# Antibody variants against S-adenosylmethionine decarboxylase

Target, S-adenosylmethionine decarboxylase from Bacteroidota (residues unprefixed): MYQPGLHLICDCLSEETTQLSDFNACQILLNQLIESEGLSKIGEVYHNFPSGGFTGVVCLTESHISIHTWPEFGRITFDVFLSNYQKVNNQIAHRIYAKLIELFNANVIASHEINR

Starting Fv (heavy chain H:, light chain L:, each numbered sequentially): VH: EVQLVESGGGLVQPGGSLRLSCAASGFTLGYRTMNWVRQAPGKGLEWVGEIKSKRKGSTTHYAESVKGRFTISRDDSKNSLYLQMNSLKTEDTAVYYCARMYGAELPGNILSASFYPWGQGTTVTVSS VL: DIVMTQTPLSLSVTPGQPASISCKSSQSLLNDFHFNALNWVLQKPGQSPQRLIYEASYRSSGVPDRFSGSGSGTDFTLKISRVEAEDVGVYYCMQTYGLITFGQGTKLEIK

This is the structural model for those sequences.
């Protein structure tokens, strides 16, 4: 029987200009979480924009994580989507979501929780 | 930089009143539950009360030791938190801290919560 | 109210040696999302409290890796692998599962 995955979507503000301007800290954090949570990374793309901010997408066997930052607005959009196909990953999704909030010292403007 | 700065402490006689202020910078205070915590001389930390975020209706809750005597309020235009203390007792003598409730939340659910940051504190002495 | 019990209440440690502080709660702090609503707070002499560990095991920004938190449910431990002079202060566990309560505090001193 198909079990929906959990998709956590966040729109938030941050004044952490260093973390907003360079993907390095975010990349290190996500790699640590992927390893400690037993997830499998298929690939990733991170890009620092010359104008400031970065984009990052991490492709997992269990779906994905994506992040986009706008230092000029102090803004982050990110999402964590984990499937529940062979095991339940909802707790892992919540932990990754929480760690991203802490990394950016973020204030949530809007968030959504979707089963799909 | 996210900061909280308390003020308004001082010496007051038993039965008197005092209002403490907590000025926030680096975040919008009304988007978070805010807390007051106190520490009597030589003692541990004691939670005093909270005011919930605007999204949660700005409702307040108090420790039994201060209920009916203390009132927490917020002025969003000044990005400031207040603690009105009435009918003060000698046991209210303490350093008073404000603290931001911080953590991950989703609609209708709190995943995690901690106090981050804390202010520097303001001292209230209640004695004759 | 959730009662938080710390042991020991006082520690005197030779510099470079480890330290361990226990915190027990009167009920489980593991919430429906499997986060432990347990925090460690450090108050250095003459300073305000500061967040040290959140969610039982995560270090706050700027906290050295010699600090580690562990445990789940009702039993939690804070460890310092090698105590330094700057670690002097009072350590409190704090729960955010219900109405906020703190442990009694553990005073750490250098001998």
């Amino acid at each position: 029987m198909y079990q929906p995955g959990l998709h956590l979507i966040c729109d938030c503000l941050s004044e952490e200009t260093t973390q907003l301007s360079d993907f390095n800290a975010c990349q290190i954090l996500l790699n640590q979480l992927i390893e400690s949570e037993g997830l499998s990374k298929i690939g990733e793309v991170y890009h620092n924009f010359p104008s400031g901010g970065f984009t990052g997408v991490v492709c997992l066997t269990e779906s994905h994580i994506s992040i986009h930052t706008w230092p000029e607005f102090g803004r982050i959009t990110f999402d964590v989507f984990l499937s529940n196909y062979q095991k339940v990953n909802n707790q892992i999704a919540h932990r990754i979501y929480a760690k991203l909030i802490e990394l950016f010292n973020a204030n949530v403007i809007a968030s959504h929780e979707i089963n799909r | 930089e996210v900061q909280l700065v308390e003020s308004g402490g001082g010496l007051v006689q038993p039965g008197g009143s005092l209002r403490l202020s907590c000025a926030a910078s680096g975040f919008t205070l009304g988007y978070r539950t805010m807390n007051w915590v106190r520490q009597a001389p030589g003692k541990g930390l004691e939670w005093v009360g909270e005011i919930k975020s605007k999204r949660k209706g700005s409702t307040t809750h108090y420790a039994e030791s201060v209920k009916g005597r203390f009132t927490i309020s917020r002025d969003d235009s000044k990005n400031s938190l207040y603690l009105q203390m009435n009918s003060l007792k000698t046991e209210d003598t303490a350093v008073y801290y404000c603290a931001r409730m911080y953590g991950a939340e989703l609609p209708g659910n709190i995943l995690s919560a901690s106090f981050y940051p804390w202010g520097q504190g303001t001292t209230v002495t209640v004695s004759s | 109210d959730i009662v938080m019990t710390q042991t020991p209440l006082s520690l005197s440690v030779t510099p470079g040696q480890p330290a361990s502080i226990s915190c027990k709660s009167s009920q489980s702090l593991l919430n429906d999302f499997h986060f432990n609503a347990l925090n460690w707070v450090l108050q250095k002499p003459g300073q305000s409290p500061q967040r040290l560990i959140y969610e039982a095991s995560y270090r706050s920004s700027g906290v050295p890796d010699r600090f580690s938190g562990s445990g789940s449910g009702t039993d939690f431990t804070l460890k310092i692998s090698r105590v330094e002079a700057e670690d002097v202060g009072v350590y409190y566990c704090m729960q955010t599962y219900g109405l906020i309560t703190f442990g009694q505090g553990t005073k750490l001193e250098i001998k």

All structures and binding changes here are computed predictions, not measurements.

## The heavy loops and the light chain's helix contacts

If we introduce H:Y102→N and L:F33→Y, the prediction is much tighter binding. H:Y102 hydrogen-bonds to the backbone of I101 and A106 and lies against E102, N105 and A106, whereas asparagine makes no lasting contact. Nearby, H:R32 trades its bonds to A106 and N107 for one to the N105 backbone, and the H:Y31 backbone bonds to N107. In CDR-L1, either ring rests on H94. A smaller CDR-H3 residue may let CDR-H1 settle better, but neither edit is tested alone. Both enter the parent sequence.

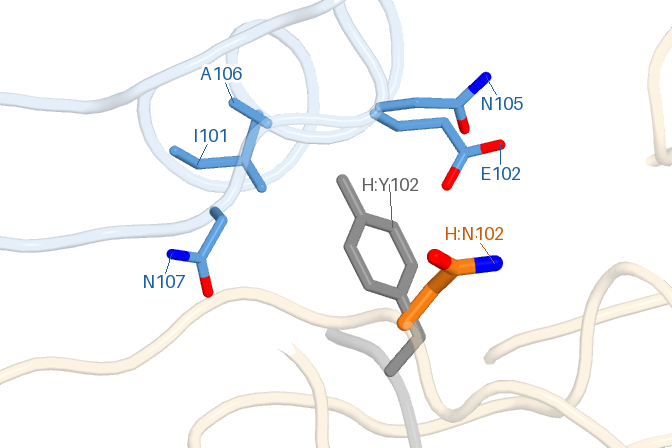
H:Y102→N with I101, E102, N105, A106 and N107, showing the old side chain in gray, the new in orange and target residues in blue. Only one of the repeated predictions is pictured each time, with dashes for its possible hydrogen bonds; the description keeps to bonds found in a majority of the models.

H:Y116→N with L:Y33→D: a much worse predicted binder. H:Y116 in CDR-H3 has only a glancing contact with N105 to lose. The aspartate stays against H94 and even hydrogen-bonds to it, but puts a negative charge near E113. Repulsion is a plausible cause, and the parent sequence stays as it is.

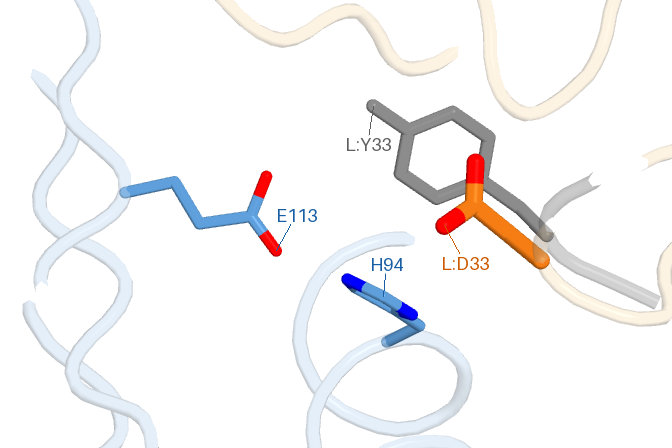
L:Y33→D with target residues H94 and E113.

Let's talk about H:G26→Y and L:Y54→Q. They hurt predicted binding badly and are dropped. In the parent sequence, H:G26 in CDR-H1 grazes E15, while the framework residue L:Y54 bonds to K99 and leans on E102. The variant cannot be placed reliably on the target, so there are no new contacts to explain the loss.

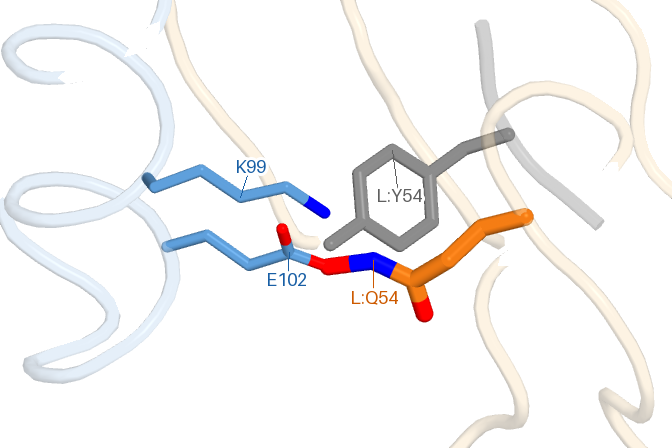
L:Y54→Q with target residues K99 and E102.

Next come L:F35→L and L:Y58→D. Predicted verdict: a loss. The L:F35 ring in CDR-L1 spans H94, R95 and A98 on the target helix, while leucine reaches only R95. In CDR-L2, the aspartate adds a salt bridge to K99, but L:Y54 loses its bond to that lysine. The charge pair apparently cannot make up for what is lost, and neither edit is kept.

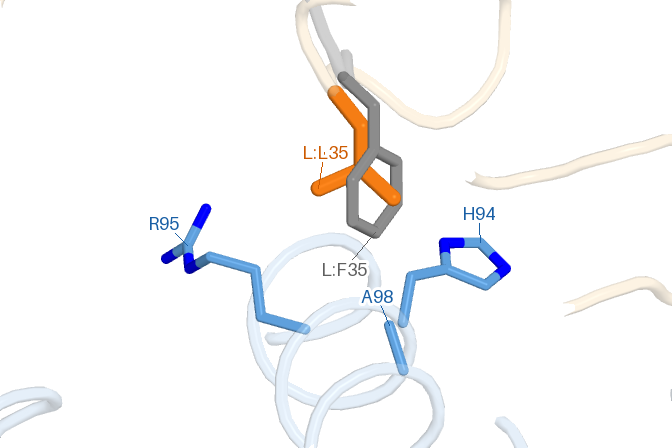
L:F35→L with target residues H94, R95 and A98.

## The target's strands and the neighboring helix

Consequence of H:R32→K and H:P107→G: strengthened binding in the model. The CDR-H1 lysine keeps arginine's bond to the N105 backbone and adds bonds to the N105 and N107 side chains. In CDR-H3, proline's packing against S111 and H112 gives way to a backbone hydrogen bond with S111. Removing proline frees the backbone and restores its NH, which may allow that bond. The edits share the credit and join the parent sequence.

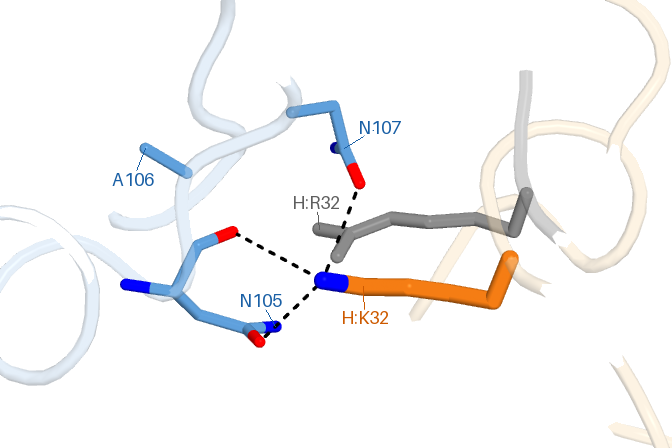
H:R32→K with target residues N105, A106 and N107.

If we introduce H:Y31→M and L:F35→S, we can expect looser binding. Methionine in CDR-H1 exchanges tyrosine's contact with E15 for L13 and N107. The small, polar serine gives up the ring's whole footprint on H94, R95 and A98, which looks like the greater cost. Both edits are left behind.

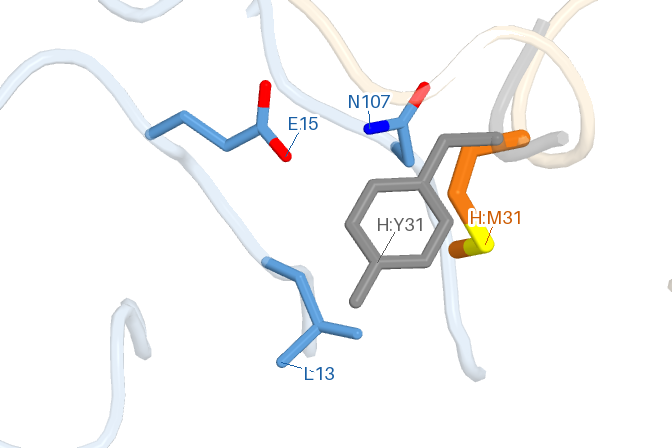
H:Y31→M with target residues L13, E15 and N107.

H:N102→Y with H:E105→N: a worse binder by prediction, so neither is kept. The restored tyrosine lies against E102 and N105 and bonds to the E102 backbone, but H:K32 loses its bond to the N105 backbone. H:N105 retains glutamate's backbone bond to Y97 but no longer reaches V108. As in the first trial, tyrosine adds contacts yet belongs to the poorer design, though the partner edit could be responsible.

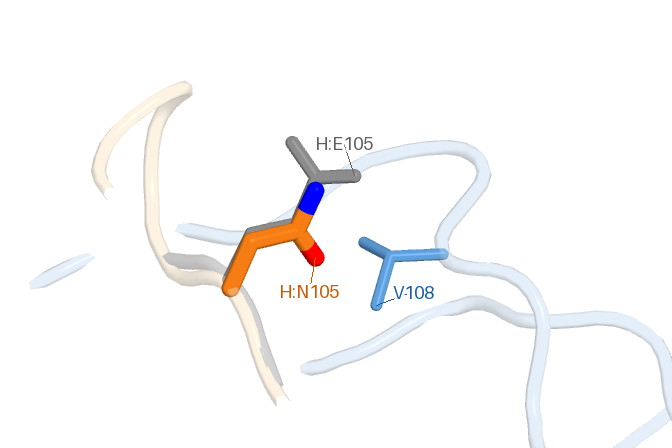
H:E105→N with target residue V108.

Let's talk about H:L106→W and L:Y33→I. They leave predicted binding about the same. In CDR-H3, tryptophan keeps leucine's contacts with L8, Y97 and E113, spreads onto H94, S111 and H112, and bonds to E113. Isoleucine holds H94 and adds R95. However, the bond from H:G107 to S111 and the salt bridge from L:R51 to E102 disappear. Gains and losses may cancel, and the parent sequence stands.

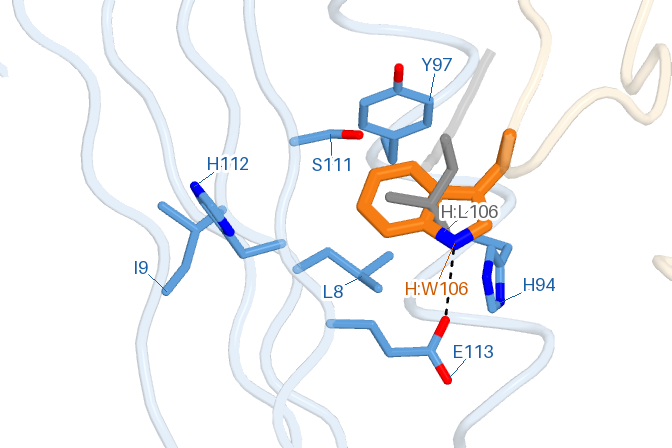
H:L106→W with target residues including L8, H94, Y97, S111 and E113.

The next trial pairs L:Y33→G with L:Y54→A. Computed verdict: a large loss. Glycine has no side chain to lay against H94, and alanine loses tyrosine's faint contacts with K99 and E102. New bonds from the glycine backbone to Q91 and from L:Y58 to R95 do not rescue the design. Removing both rings probably leaves the helix poorly covered, and the pair is discarded.

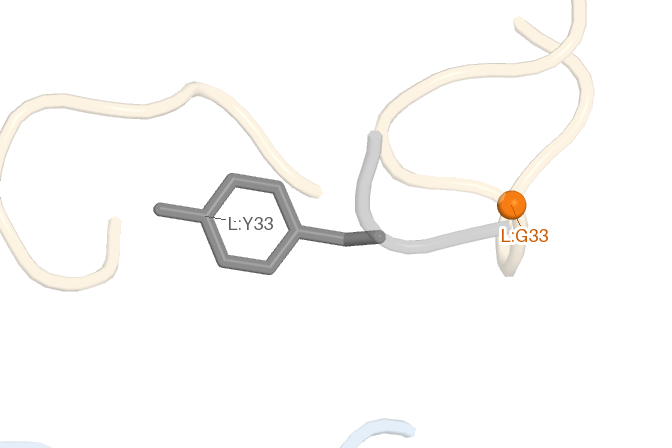
L:Y33→G, with the old binder laid onto the new pose and no target residue near enough to draw.

Consequence of H:A104→Y and H:L106→Y: greatly weakened predicted binding. H:Y104 adds Y97 to alanine's contacts with A98 and I101, while H:Y106 leaves L8 and Y97 for H94 and a bond to E113. CDR-H3 also loses its backbone bonds to Y97 and S111, and H:L111 comes off Y97. Since tryptophan is tolerated in place of H:L106, size there is not the whole explanation, but two new rings together may displace the loop. Neither carries forward.

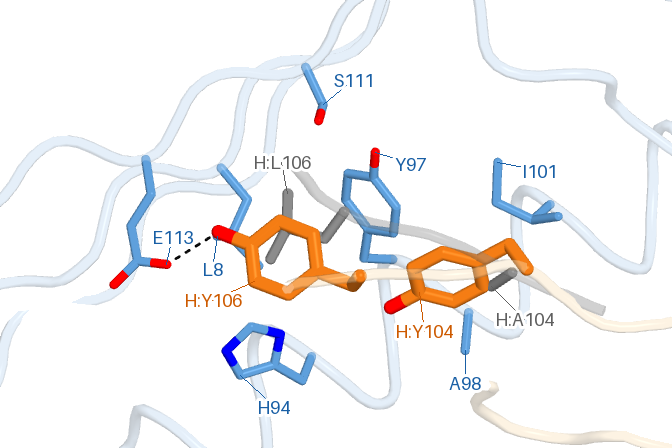
H:A104→Y and H:L106→Y with target residues L8, H94, Y97, A98, I101, S111 and E113.

If we introduce H:R55→T and L:F35→V, the model gives looser binding. H:R55 in CDR-H2 bonds to the backbone of V108 and I109, whereas the short threonine only skims N107 and V108. Valine loses the ring's hold on the helix, and the L:R51 salt bridge goes too. Either shortened side chain could explain the result, and both are dropped.

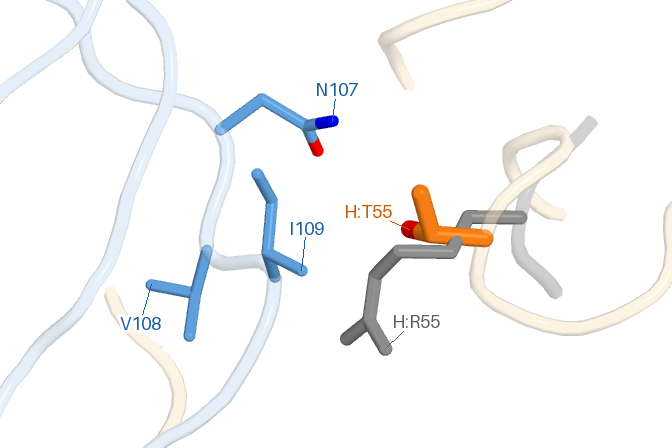
H:R55→T with target residues N107, V108 and I109.

## CDR-H3 and the surrounding rim

H:G103→I with H:G107→A: a better predicted binder, and the new parent sequence. Isoleucine merely brushes I101, as glycine does, along with A106. Alanine keeps the backbone bond to S111, and L:H34 gains a bond to Q91. These contacts explain little. Replacing two glycines may steady CDR-H3 in its bound shape, though that is an inference.

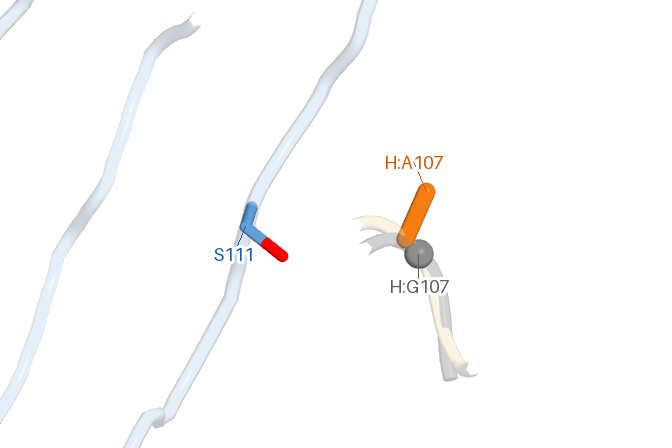
H:G107→A with target residue S111.

Let's talk about L:Y33→L and L:Y54→Q. They hurt modelled binding and are not kept. Leucine still meets H94, and glutamine replaces ring packing on E102 with a hydrogen bond. Although L:Y58 picks up R95, L:H34 lets go of Q91 and L:F35 leaves A98. The tyrosines may therefore help position their neighbors along the helix.

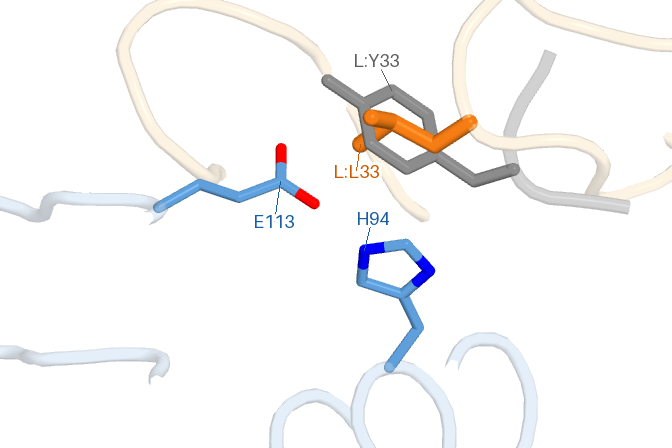
L:Y33→L with target residues H94 and E113.

Now take H:F27→W and H:L111→I. Predicted verdict: roughly neutral. Either aromatic in CDR-H1 only grazes E15, and isoleucine sits against Y97 as leucine does. H:R55 loses its bond to the I109 backbone without an evident net cost. These conservative edits seem tolerated, but the parent sequence is unchanged.

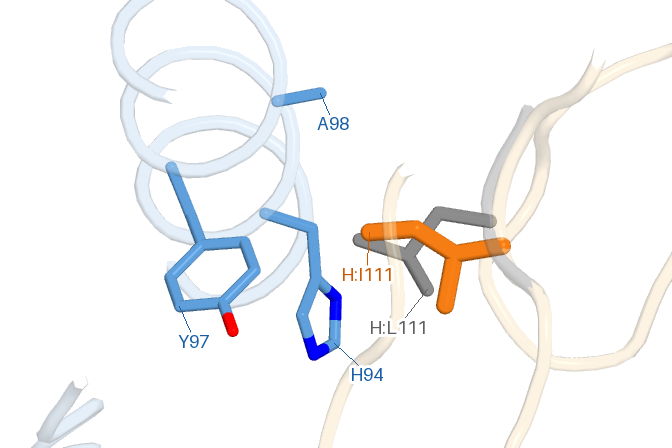
H:L111→I with target residues H94, Y97 and A98.

Consequence of H:Y31→K and H:A104→V: predicted binding is essentially preserved. Lysine turns the packing on E15 into a salt bridge, and valine adds Y97 to the A98 and I101 contacts. Meanwhile H:L111 loses Y97 and L:R51 loses its salt bridge to E102. It looks like an even exchange, and neither edit is adopted.

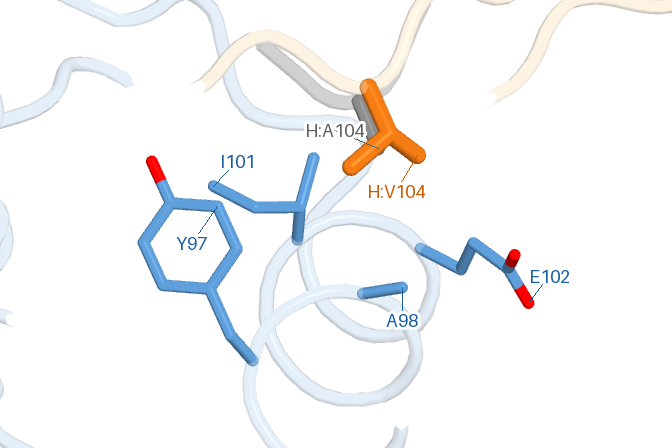
H:A104→V with target residues Y97, A98, I101 and E102.

If we introduce H:K56→Q and H:I103→K, we can expect about steady binding. Neither residue at the CDR-H2 site holds the target, and H:K103 skims I101 and A106 as isoleucine does. H:E105 slips off V108. Both edited side chains appear peripheral enough to tolerate a change of charge, and the parent sequence is retained.

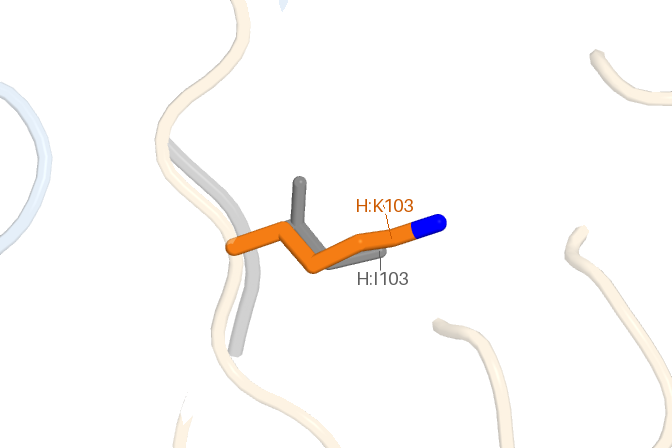
H:I103→K, with no target residue near enough to draw.

H:L106→T with L:Y33→K: a worse binder in the model. Threonine keeps Y97 and E113 and bonds to the latter, but loses L8. Lysine stays on H94 and forms a salt bridge with E113. The new polar contacts seem not to repay the loss of leucine's reach and tyrosine's ring, and the pair is dropped.

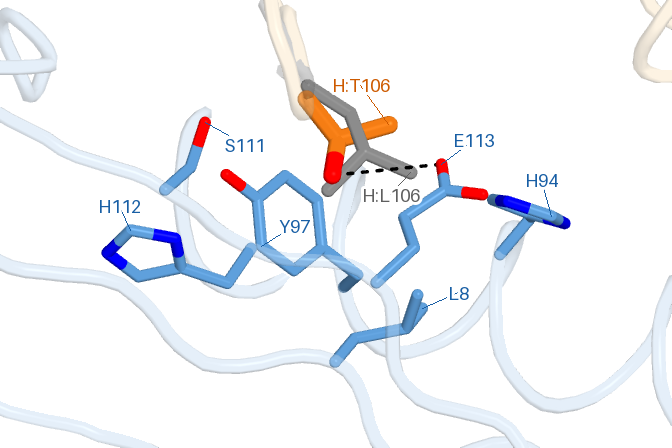
H:L106→T with target residues L8, H94, Y97, S111, H112 and E113.

## The whole interface

The best design, predicted to bind far better than the start, carries H:R32→K, H:Y102→N, H:G103→I, H:P107→A (by way of glycine) and L:F33→Y.

Its sequence: VH: EVQLVESGGGLVQPGGSLRLSCAASGFTLGYKTMNWVRQAPGKGLEWVGEIKSKRKGSTTHYAESVKGRFTISRDDSKNSLYLQMNSLKTEDTAVYYCARMNIAELAGNILSASFYPWGQGTTVTVSS VL: DIVMTQTPLSLSVTPGQPASISCKSSQSLLNDYHFNALNWVLQKPGQSPQRLIYEASYRSSGVPDRFSGSGSGTDFTLKISRVEAEDVGVYYCMQTYGLITFGQGTKLEIK

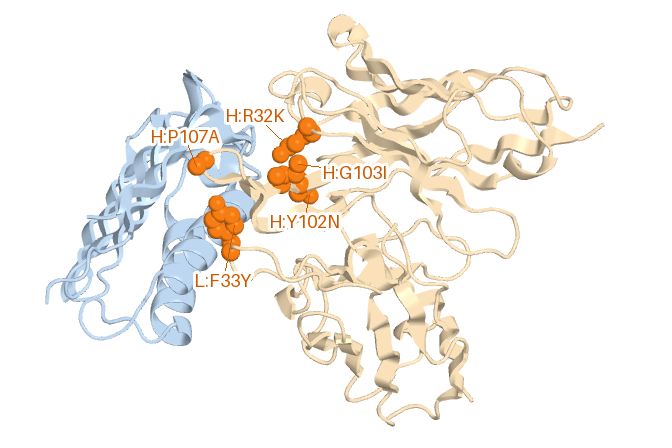
The final complex, with the target pale blue, the binder pale orange and side chains that differ from the start as orange spheres.

Because the edits come in pairs, preferences at single positions are inferences. Along the helix, the predictions favor light-chain aromatics: L:Y33 on H94, L:F35 across H94, R95 and A98, and L:Y54 on E102. Every trial that replaces L:F35 or L:Y54 fares worse, while L:Y33 gives way to isoleucine in one neutral pair. L:H34 on Q91, L:Y58 on K99 and the salt bridge from L:R51 to E102 complete this face.

In CDR-H3, they favor a small hydrophobic residue like H:A104 against A98 and I101, a larger one like H:L106 reaching both L8 and Y97, and an aliphatic one like H:L111 beside Y97. The best design also keeps backbone bonds from H:E105 to Y97 and from H:A107 to S111, with the compact H:N102 in place of a ring. From the other heavy loops, the long hydrogen-bond donors H:K32 and H:R55 suit the stretch from N105 to I109, while H:T28 and H:Y31 meet E15.

The predictions argue against stripping rings from the helix face, putting an acid near E113, or replacing H:A104 and H:L106 with tyrosines together. They also disfavor giving up packing for a new salt bridge or hydrogen bond on that helix face, a trade that brings no predicted gain here.